The target is a universal stress protein from Pseudonocardia. Its binding site centres on an exposed β-strand edge, flanked by helices and loops.

Target sequence: MTETRDIRDRVGVLVGVDGSEPSKSALRWAVRYAKAIGETVHAVIAWERPTIFGLEVPVGVDVDFAADALTVLTNTVDATLGPNPEVKIRTSVFEGHPALVLVREARGADILAVGNRGRSTVFAITLGSVSLHCVSHAPCPVVVARKAQE

Starting antibody Fv: VH: QVQLVQSGGGVVQPRRSLRLSCAASGFTFSDTDMHWVRQAPGKGLEWVAVIEDWWDYEYYADSVKGRFTVSRDNSKNTLYLQMNSLRAEDTSVYYCARDRESDSGIYHDLSELDTWGQGTLVTVSS VL: QPVLTQPPSASGSPGQRVTISCSGSSSNTGFLGVNWYQQLPGTAPKLLIYSNNKRPSGVPDRFSGSKSGTSASLAISGLQSEDEAVYYCAATDSSSRNILVFGGGTKLTVL

In silico complex, binder last:
Amino acid sequence: MTETRDIRDRVGVLVGVDGSEPSKSALRWAVRYAKAIGETVHAVIAWERPTIFGLEVPVGVDVDFAADALTVLTNTVDATLGPNPEVKIRTSVFEGHPALVLVREARGADILAVGNRGRSTVFAITLGSVSLHCVSHAPCPVVVARKAQE
Amino acid sequence: QVQLVQSGGGVVQPRRSLRLSCAASGFTFSDTDMHWVRQAPGKGLEWVAVIEDWWDYEYYADSVKGRFTVSRDNSKNTLYLQMNSLRAEDTSVYYCARDRESDSGIYHDLSELDTWGQGTLVTVSS
Amino acid sequence: QPVLTQPPSASGSPGQRVTISCSGSSSNTGFLGVNWYQQLPGTAPKLLIYSNNKRPSGVPDRFSGSKSGTSASLAISGLQSEDEAVYYCAATDSSSRNILVFGGGTKLTVL
């Protein structure tokens, strides 16, 4: 009897989303690519507790970070792709550092798409820390999408 | 019209095996994620496993990982749970359940079990 | 381990409004899409509320759900004798690869 395992031949096209314009560009690219190769898109957002002075947000803060992340993901998918995209889209919310979550989830993916910067990056010409980590460590090809220069 | 009809339960000795079946009708079985949930006598619900529609990815609760295998046969519209190395704590009513269908091509990885089978009792005792 | 905590019992008289709470431990911020299931005596569970506050077709509007911060609530207005059941909250745990977690259940007695 074979042991129980998570058997995956492929995951399709994985895309990291944070609601930024570069991440929307990554999502659009991912859909075009997935459609061309007959695959699904897996749109992922990661959330983590913010820290203050190196400590997690104190007890008594009534903020639902996971629900906020889901709202950003859902709004980004809806705003970018509309209600009936031509490919199947799976959406997932994970707790963790975005760079680590994306590298972990990219195991078995055909390709990982990310924006060139996230919400905290003010310069569009440089890679954000998440994108740089994914390019360096992802176990699959990585596409880095830019916001249109206009 | 959506129906899940279960079979395959019974009394079994520890360390033996048993396979549960869940026959589906009234929906497109191959497009649907399917789950197993169990309930020990007098206790609450415990999620056991899921098999996804697209790639047949399988996820398991830690309590059954390595011992149970979920599978499906889309030609027979049937979901299976193979239970190996059974223990007394596996004694439960086992339910199969269907994840809620999406109205669009956007599929949230949020388990929302909208249809349940009637349940099948598995008793593990000497 | 993340858990969803429910009171073990609740009661109300016919026509009254009853609420059943569902709260997580300090990690409740990782739970998504709170669902509520009704289990009538001797039957399989039935989906009552999904995605915090949405009702499947066929569920009366006197059943309502809400989520605020780390807490979720099921409200049943116009309580009827057939509402006597065990009610489970459930949510997807985003920290554990989106597995489904059930609360311990609340046995509702209609007086």

Numbering is sequential along each chain. Binder residues are labelled heavy or light, and all others belong to the target. Initially, CDR-H3 pairs with the backbone of Ile89 and Thr91, while acidic heavy-chain residues form salt bridges with Lys88 and Arg90. Each round modifies the incumbent, the best design so far. All structures and outcomes are computed, not measured.

## Round 1

Once heavy Tyr57Phe + Tyr107Phe is introduced, the binder is predicted to grip the target more loosely than the incumbent does. In CDR-H2, heavy Tyr57 rests against Arg8 and Val11 and hydrogen-bonds to the backbone of Arg10 and Val11. Heavy Tyr107 pairs with the strand through its own backbone. Both lose a hydroxyl, but the variant cannot be placed reliably, and neither loss is isolated.

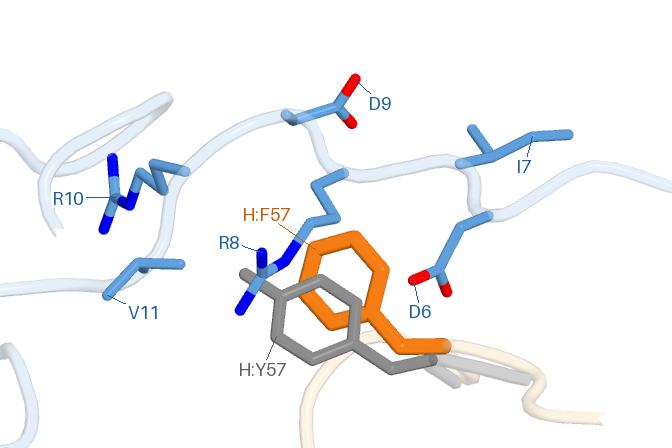
Heavy Tyr57Phe is overlaid on the earlier pose near Arg8, Arg10 and Val11, with the old side chain gray, the new one orange and target residues blue. Throughout, dashed lines are the polar contacts of just the one model drawn; the text goes by what most predictions agree on, which may be fewer bonds.

## Round 2

Introduced into the binder, light Gly30Trp compromises predicted affinity. This CDR-L1 glycine only grazes Trp47 and Ala66. No dependable pose emerges for the variant; the indole may lack room, or the loop may need glycine's flexibility.

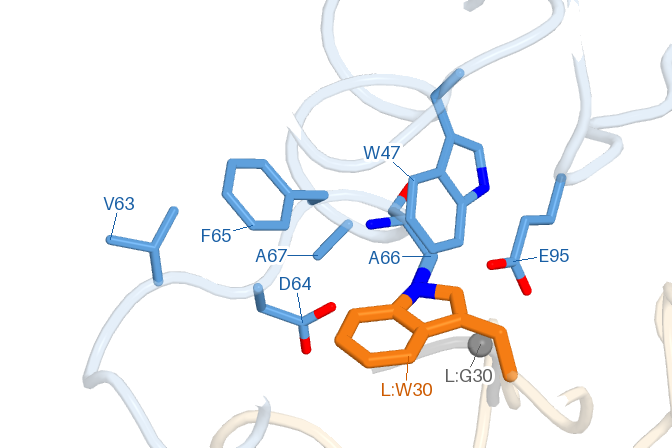
Light Gly30Trp is shown near Trp47, Phe65 and Ala66.

## Round 3

Heavy Ile106Leu is predicted to be detrimental to binding. The CDR-H3 isoleucine sits in a hydrophobic patch formed by Val77, Pro85 and Ile89. Leucine is similarly nonpolar but branches differently, so shape may matter here, although the variant's placement is uncertain.

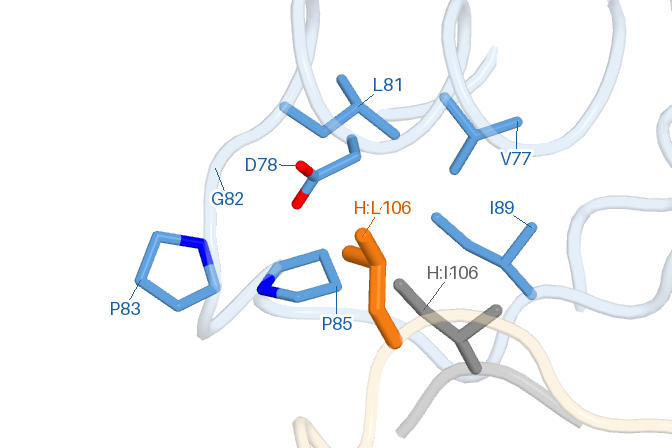
Heavy Ile106Leu is shown with Val77, Pro85 and Ile89.

## Round 4

After heavy Glu52Trp + Tyr57Asn, computed affinity is greatly improved, and the variant becomes the incumbent. Heavy position 52 trades a salt bridge with Arg90 for packing against both His42 and Arg90. Heavy Asn57 gives up the tyrosine's contacts and forms no lasting replacement. A broad indole suits histidine and arginine side chains and plausibly explains the gain, but the substitutions are not tested separately.

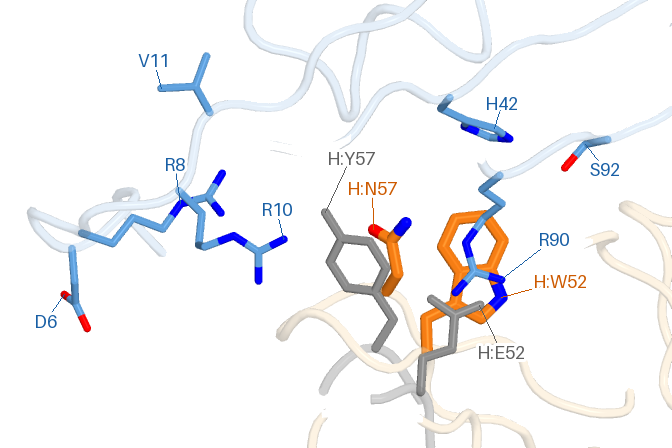
Heavy Glu52Trp + Tyr57Asn is shown with Arg10, Val11, His42 and Arg90.

## Round 5

In silico, heavy Tyr107Phe + Asp109Gly should lower affinity sharply. Both original residues pair with the target strand. Heavy Tyr107 also lies against Lys88 and Arg90, while heavy Asp109 forms a salt bridge with Arg90 and a hydrogen bond with Ser92. Glycine removes the carboxylate and may loosen CDR-H3, though without a trustworthy pose the cause remains open.

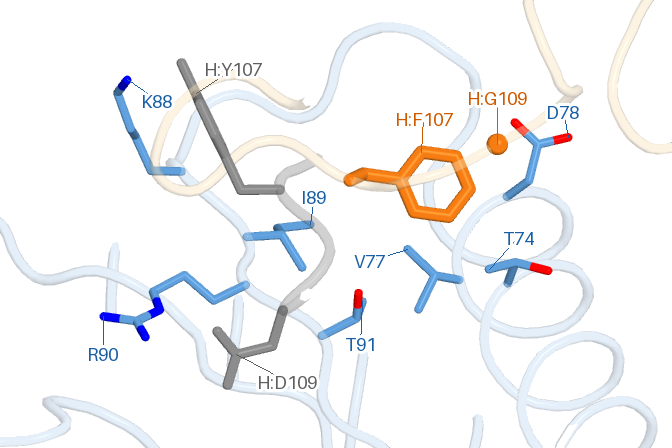
Heavy Tyr107Phe + Asp109Gly is shown beside the segment from Lys88 to Thr91.

## Round 6

With light Asn98Lys, the binder is expected to rank below the incumbent. The CDR-L3 asparagine lightly touches Ser92, Val93 and Phe94, whereas lysine brings a positive charge close to Arg90. Repulsion is a plausible cause. Heavy Trp52 also loses contact with His42, and heavy Asp109 loses its salt bridge.

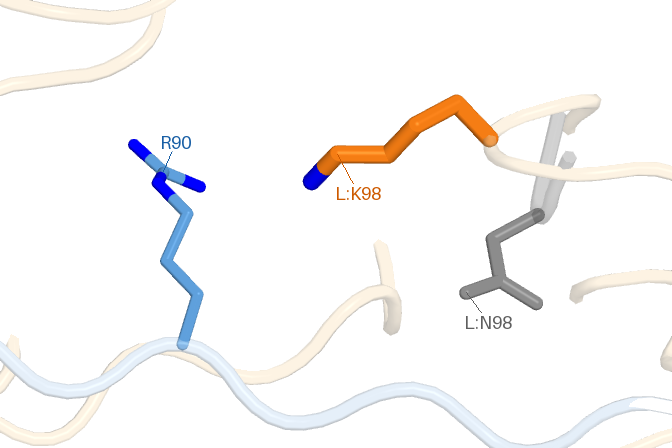
Light Asn98Lys is shown near Arg90, with the old binder overlaid on the new pose.

## Round 7

Once light Gly30Leu + Leu32Phe is made, the modelled grip is about as tight as that of the incumbent, which is retained. Light Leu30 finds no stable contact, and light position 32 exchanges Ala66 and Val93 for Leu70. The pose shifts, breaking CDR-H3 backbone bonds to Ile89 and Thr91. New contacts may compensate: heavy Trp54 meets Val11 and Gly12, and heavy Asn57 hydrogen-bonds to Glu105.

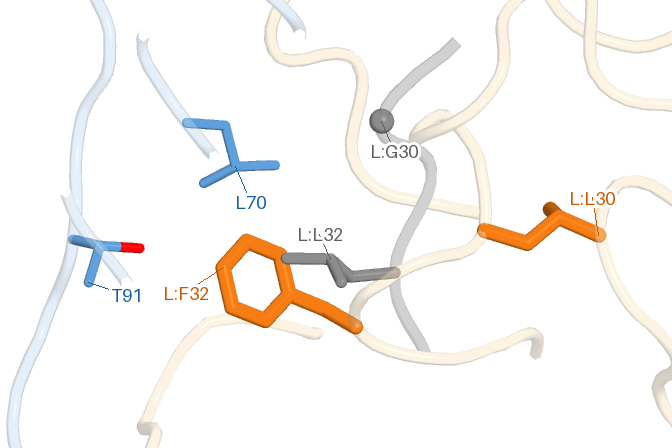
Light Gly30Leu + Leu32Phe is shown with Leu70 and Thr91, with the old binder overlaid on the new pose.

## Round 8

Light Asn28Glu + Arg97Ile gives a severely compromised predicted affinity. Light Asn28 only brushes Arg49 and Ala66, while light Arg97 lies against Phe94, close to the like-charged Arg104. Isoleucine removes that apparent repulsion, but glutamate adds charge near the acidic Asp64. The variant's binding mode is unresolved, so the contacts do not settle the cause.

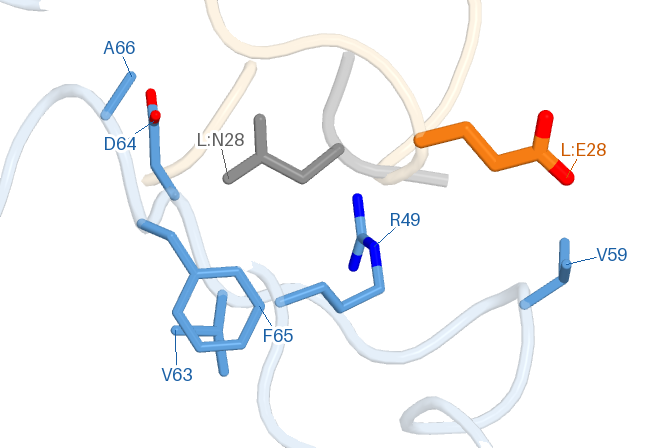
Light Asn28Glu is shown with Arg49, Asp64 and Ala66.

## Round 9

Applied to this binder, light Thr29Ser is predicted to be beneficial, and it is carried forward. The threonine makes marginal contact with Arg49, and serine has no steady partner. Elsewhere, heavy Trp55 gains packing with Arg10, light Leu32 reaches Leu70, and light Ser95 hydrogen-bonds to Glu95, although heavy Asp109 loses its salt bridge. The benefit appears indirect, perhaps because removing a methyl group lets the loops settle differently.

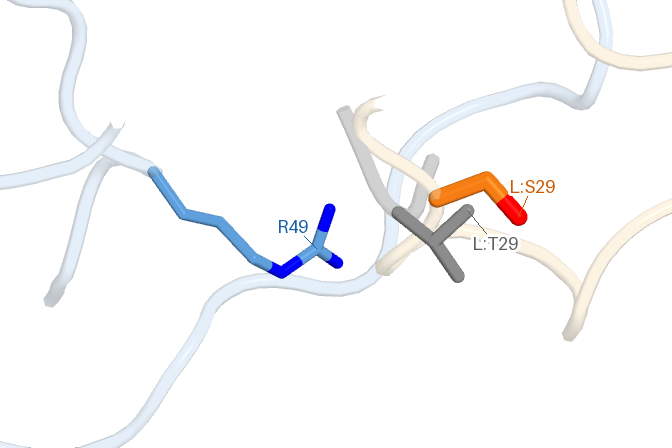
Light Thr29Ser is shown near Arg49.

## Round 10

After heavy Asn57Glu, computed affinity is reduced. In the incumbent, the asparagine hydrogen-bonds to the Arg10 backbone. Glutamate, whose side chain lacks a donor, holds no persistent contact, and heavy Trp55 also parts from Arg10. These losses may outweigh the restored salt bridge between heavy Asp109 and Arg90.

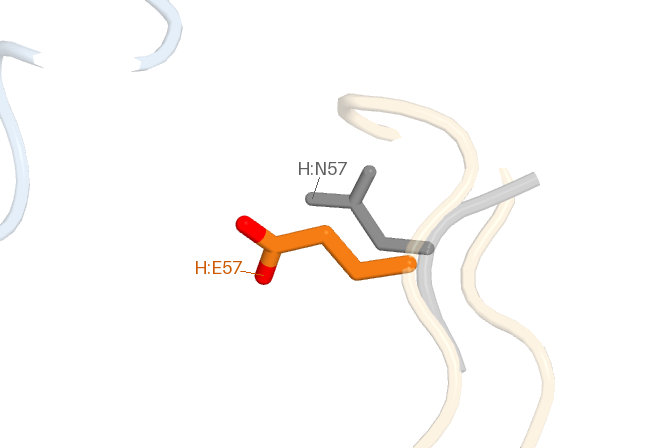
Heavy Asn57Glu is shown with the old binder overlaid on the new pose and no target residue close enough to draw.

## Round 11

In silico, light Ser95Tyr should lower affinity substantially. Serine both touches Glu95 and hydrogen-bonds to it, whereas tyrosine keeps only the packing. Light Leu32 also loses Ala67, light Arg97 loses its packing with Arg104, and light Asn98 loses its bond to the Val93 backbone. The bulky ring probably misplaces the hydroxyl and disturbs neighbouring contacts.

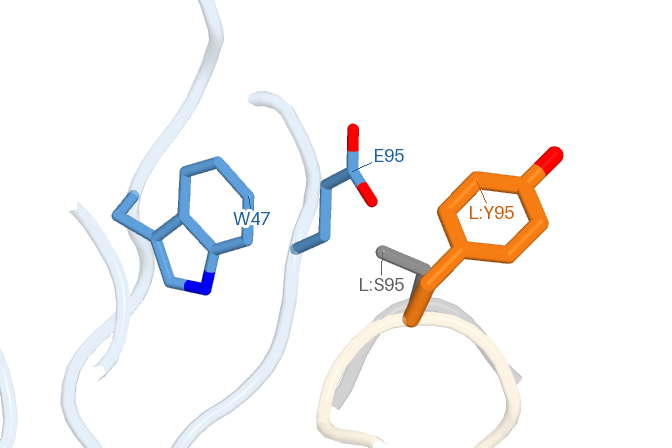
Light Ser95Tyr is shown with Trp47 and Glu95.

## Round 12

With heavy Gly105Asn, the binder is expected to rank above the incumbent, which it replaces. Asparagine preserves the glycine's backbone bond with Ile89, adds a hydrogen bond to the Pro85 backbone, and nestles against Pro85, Val87 and Lys88. Neighbouring heavy Ile106 gains contact with Val77. The small amide seems to extend the interface without disrupting strand pairing.

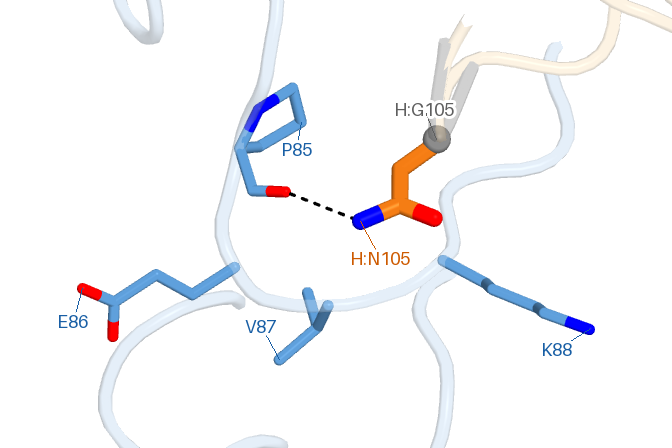
Heavy Gly105Asn is shown with Pro85, Glu86, Val87 and Lys88.

## Round 13

Once heavy Asp31Trp + Trp52Gln is made, the predicted grip is looser than the incumbent's. In CDR-H1, heavy Asp31 forms a salt bridge with Lys88, which the replacing tryptophan scarcely reaches. Heavy Gln52 still lies against Arg90 but loses His42. Elsewhere, light Ser95 loses its bond to Glu95, and heavy Ile106 gains contact with Ile89. Either substitution could account for the decline.

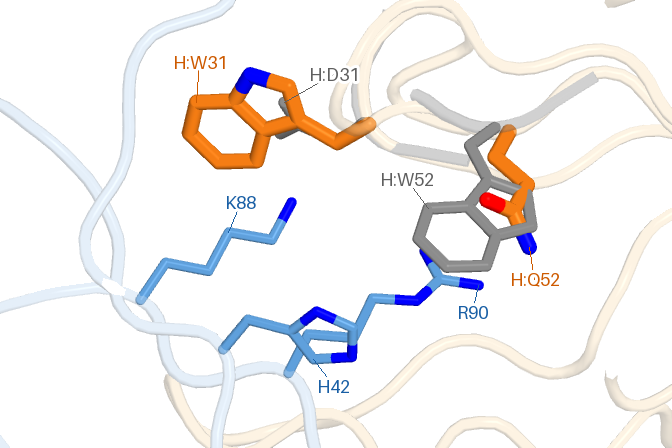
Heavy Asp31Trp + Trp52Gln is shown with His42, Lys88 and Arg90.

## Round 14

Introduced into the binder, heavy Glu58Thr + Leu110Ile roughly conserves predicted affinity, and the incumbent stands. Heavy position 58 goes from no regular contact to grazing Asp6, and heavy Ile110 meets Leu70 more fully than leucine does. Heavy Ile106 gains Ile89, while heavy Trp55 loses Gly12 and light Leu32 loses Ala67. These small changes may cancel.

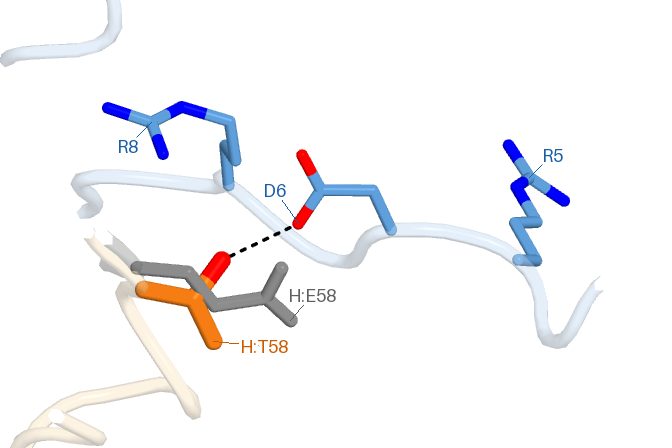
Heavy Glu58Thr is shown with Arg5, Asp6 and Arg8.

## Round 15

Applied alone, light Leu32Phe is predicted to be strongly detrimental to binding. Leucine fits against Ala66, Ala67, Leu70 and Val93, and phenylalanine keeps all but Ala67. Light Ser95 and light Asn98 lose their hydrogen bonds to Glu95 and Val93, and CDR-H2 contacts rearrange. The ring may be too bulky for this pose; the neutral result in round 7 involves a different background, a second substitution and a shifted pose.

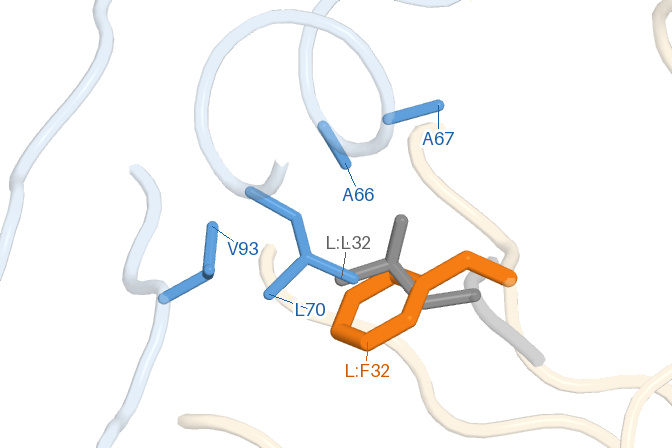
Light Leu32Phe is shown with Ala66, Ala67, Leu70 and Val93.

## Resulting design and target preferences

The best design carries heavy Glu52Trp + Tyr57Asn + Gly105Asn and light Thr29Ser. It is predicted to bind far better than the starting antibody, and its interface is modelled with confidence.

Final sequence: VH: QVQLVQSGGGVVQPRRSLRLSCAASGFTFSDTDMHWVRQAPGKGLEWVAVIWDWWDNEYYADSVKGRFTVSRDNSKNTLYLQMNSLRAEDTSVYYCARDRESDSNIYHDLSELDTWGQGTLVTVSS VL: QPVLTQPPSASGSPGQRVTISCSGSSSNSGFLGVNWYQQLPGTAPKLLIYSNNKRPSGVPDRFSGSKSGTSASLAISGLQSEDEAVYYCAATDSSSRNILVFGGGTKLTVL

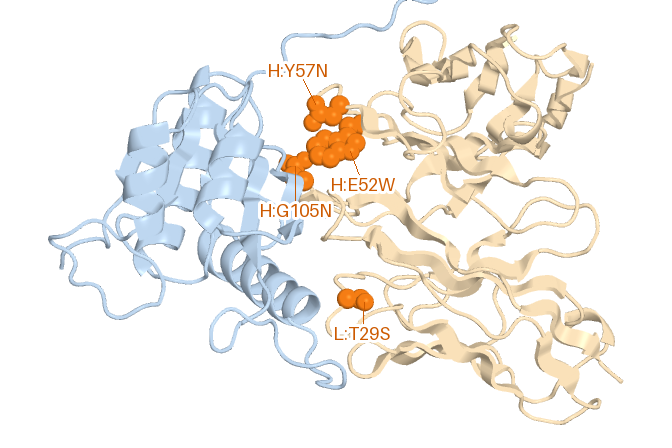
The final complex shows the target in pale blue and the binder in pale orange, with side chains that differ from the start as orange spheres.

The predictions favor a CDR-H3 that pairs with the backbone of Ile89 and Thr91, with a small amide at heavy 105 to reach Pro85 and isoleucine at heavy 106 against Val77. Around Lys88 and Arg90, they favor a mixture of acids and aromatics: aspartates at heavy 31, 33, 53 and 109 supply salt bridges, while tryptophans at heavy 52 and 54 supply packing. Heavy Trp52 also covers His42, although its predicted gain is seen only together with heavy Asn57.

On the light chain, the predictions favor modest side chains: serine at light 29, leucine at light 32 against the helix and Val93, and serine at light 95 to bond with Glu95. They disfavor aromatic bulk at light 30, 32 and 95 in this pose, a positive charge at light 98 near Arg90, and an acid at heavy 57. The paired substitutions tried at heavy 107 and 109 and at light 28 and 97 also carry large predicted costs. Even conservative substitutions warrant caution where a side chain already fits, as at heavy 106.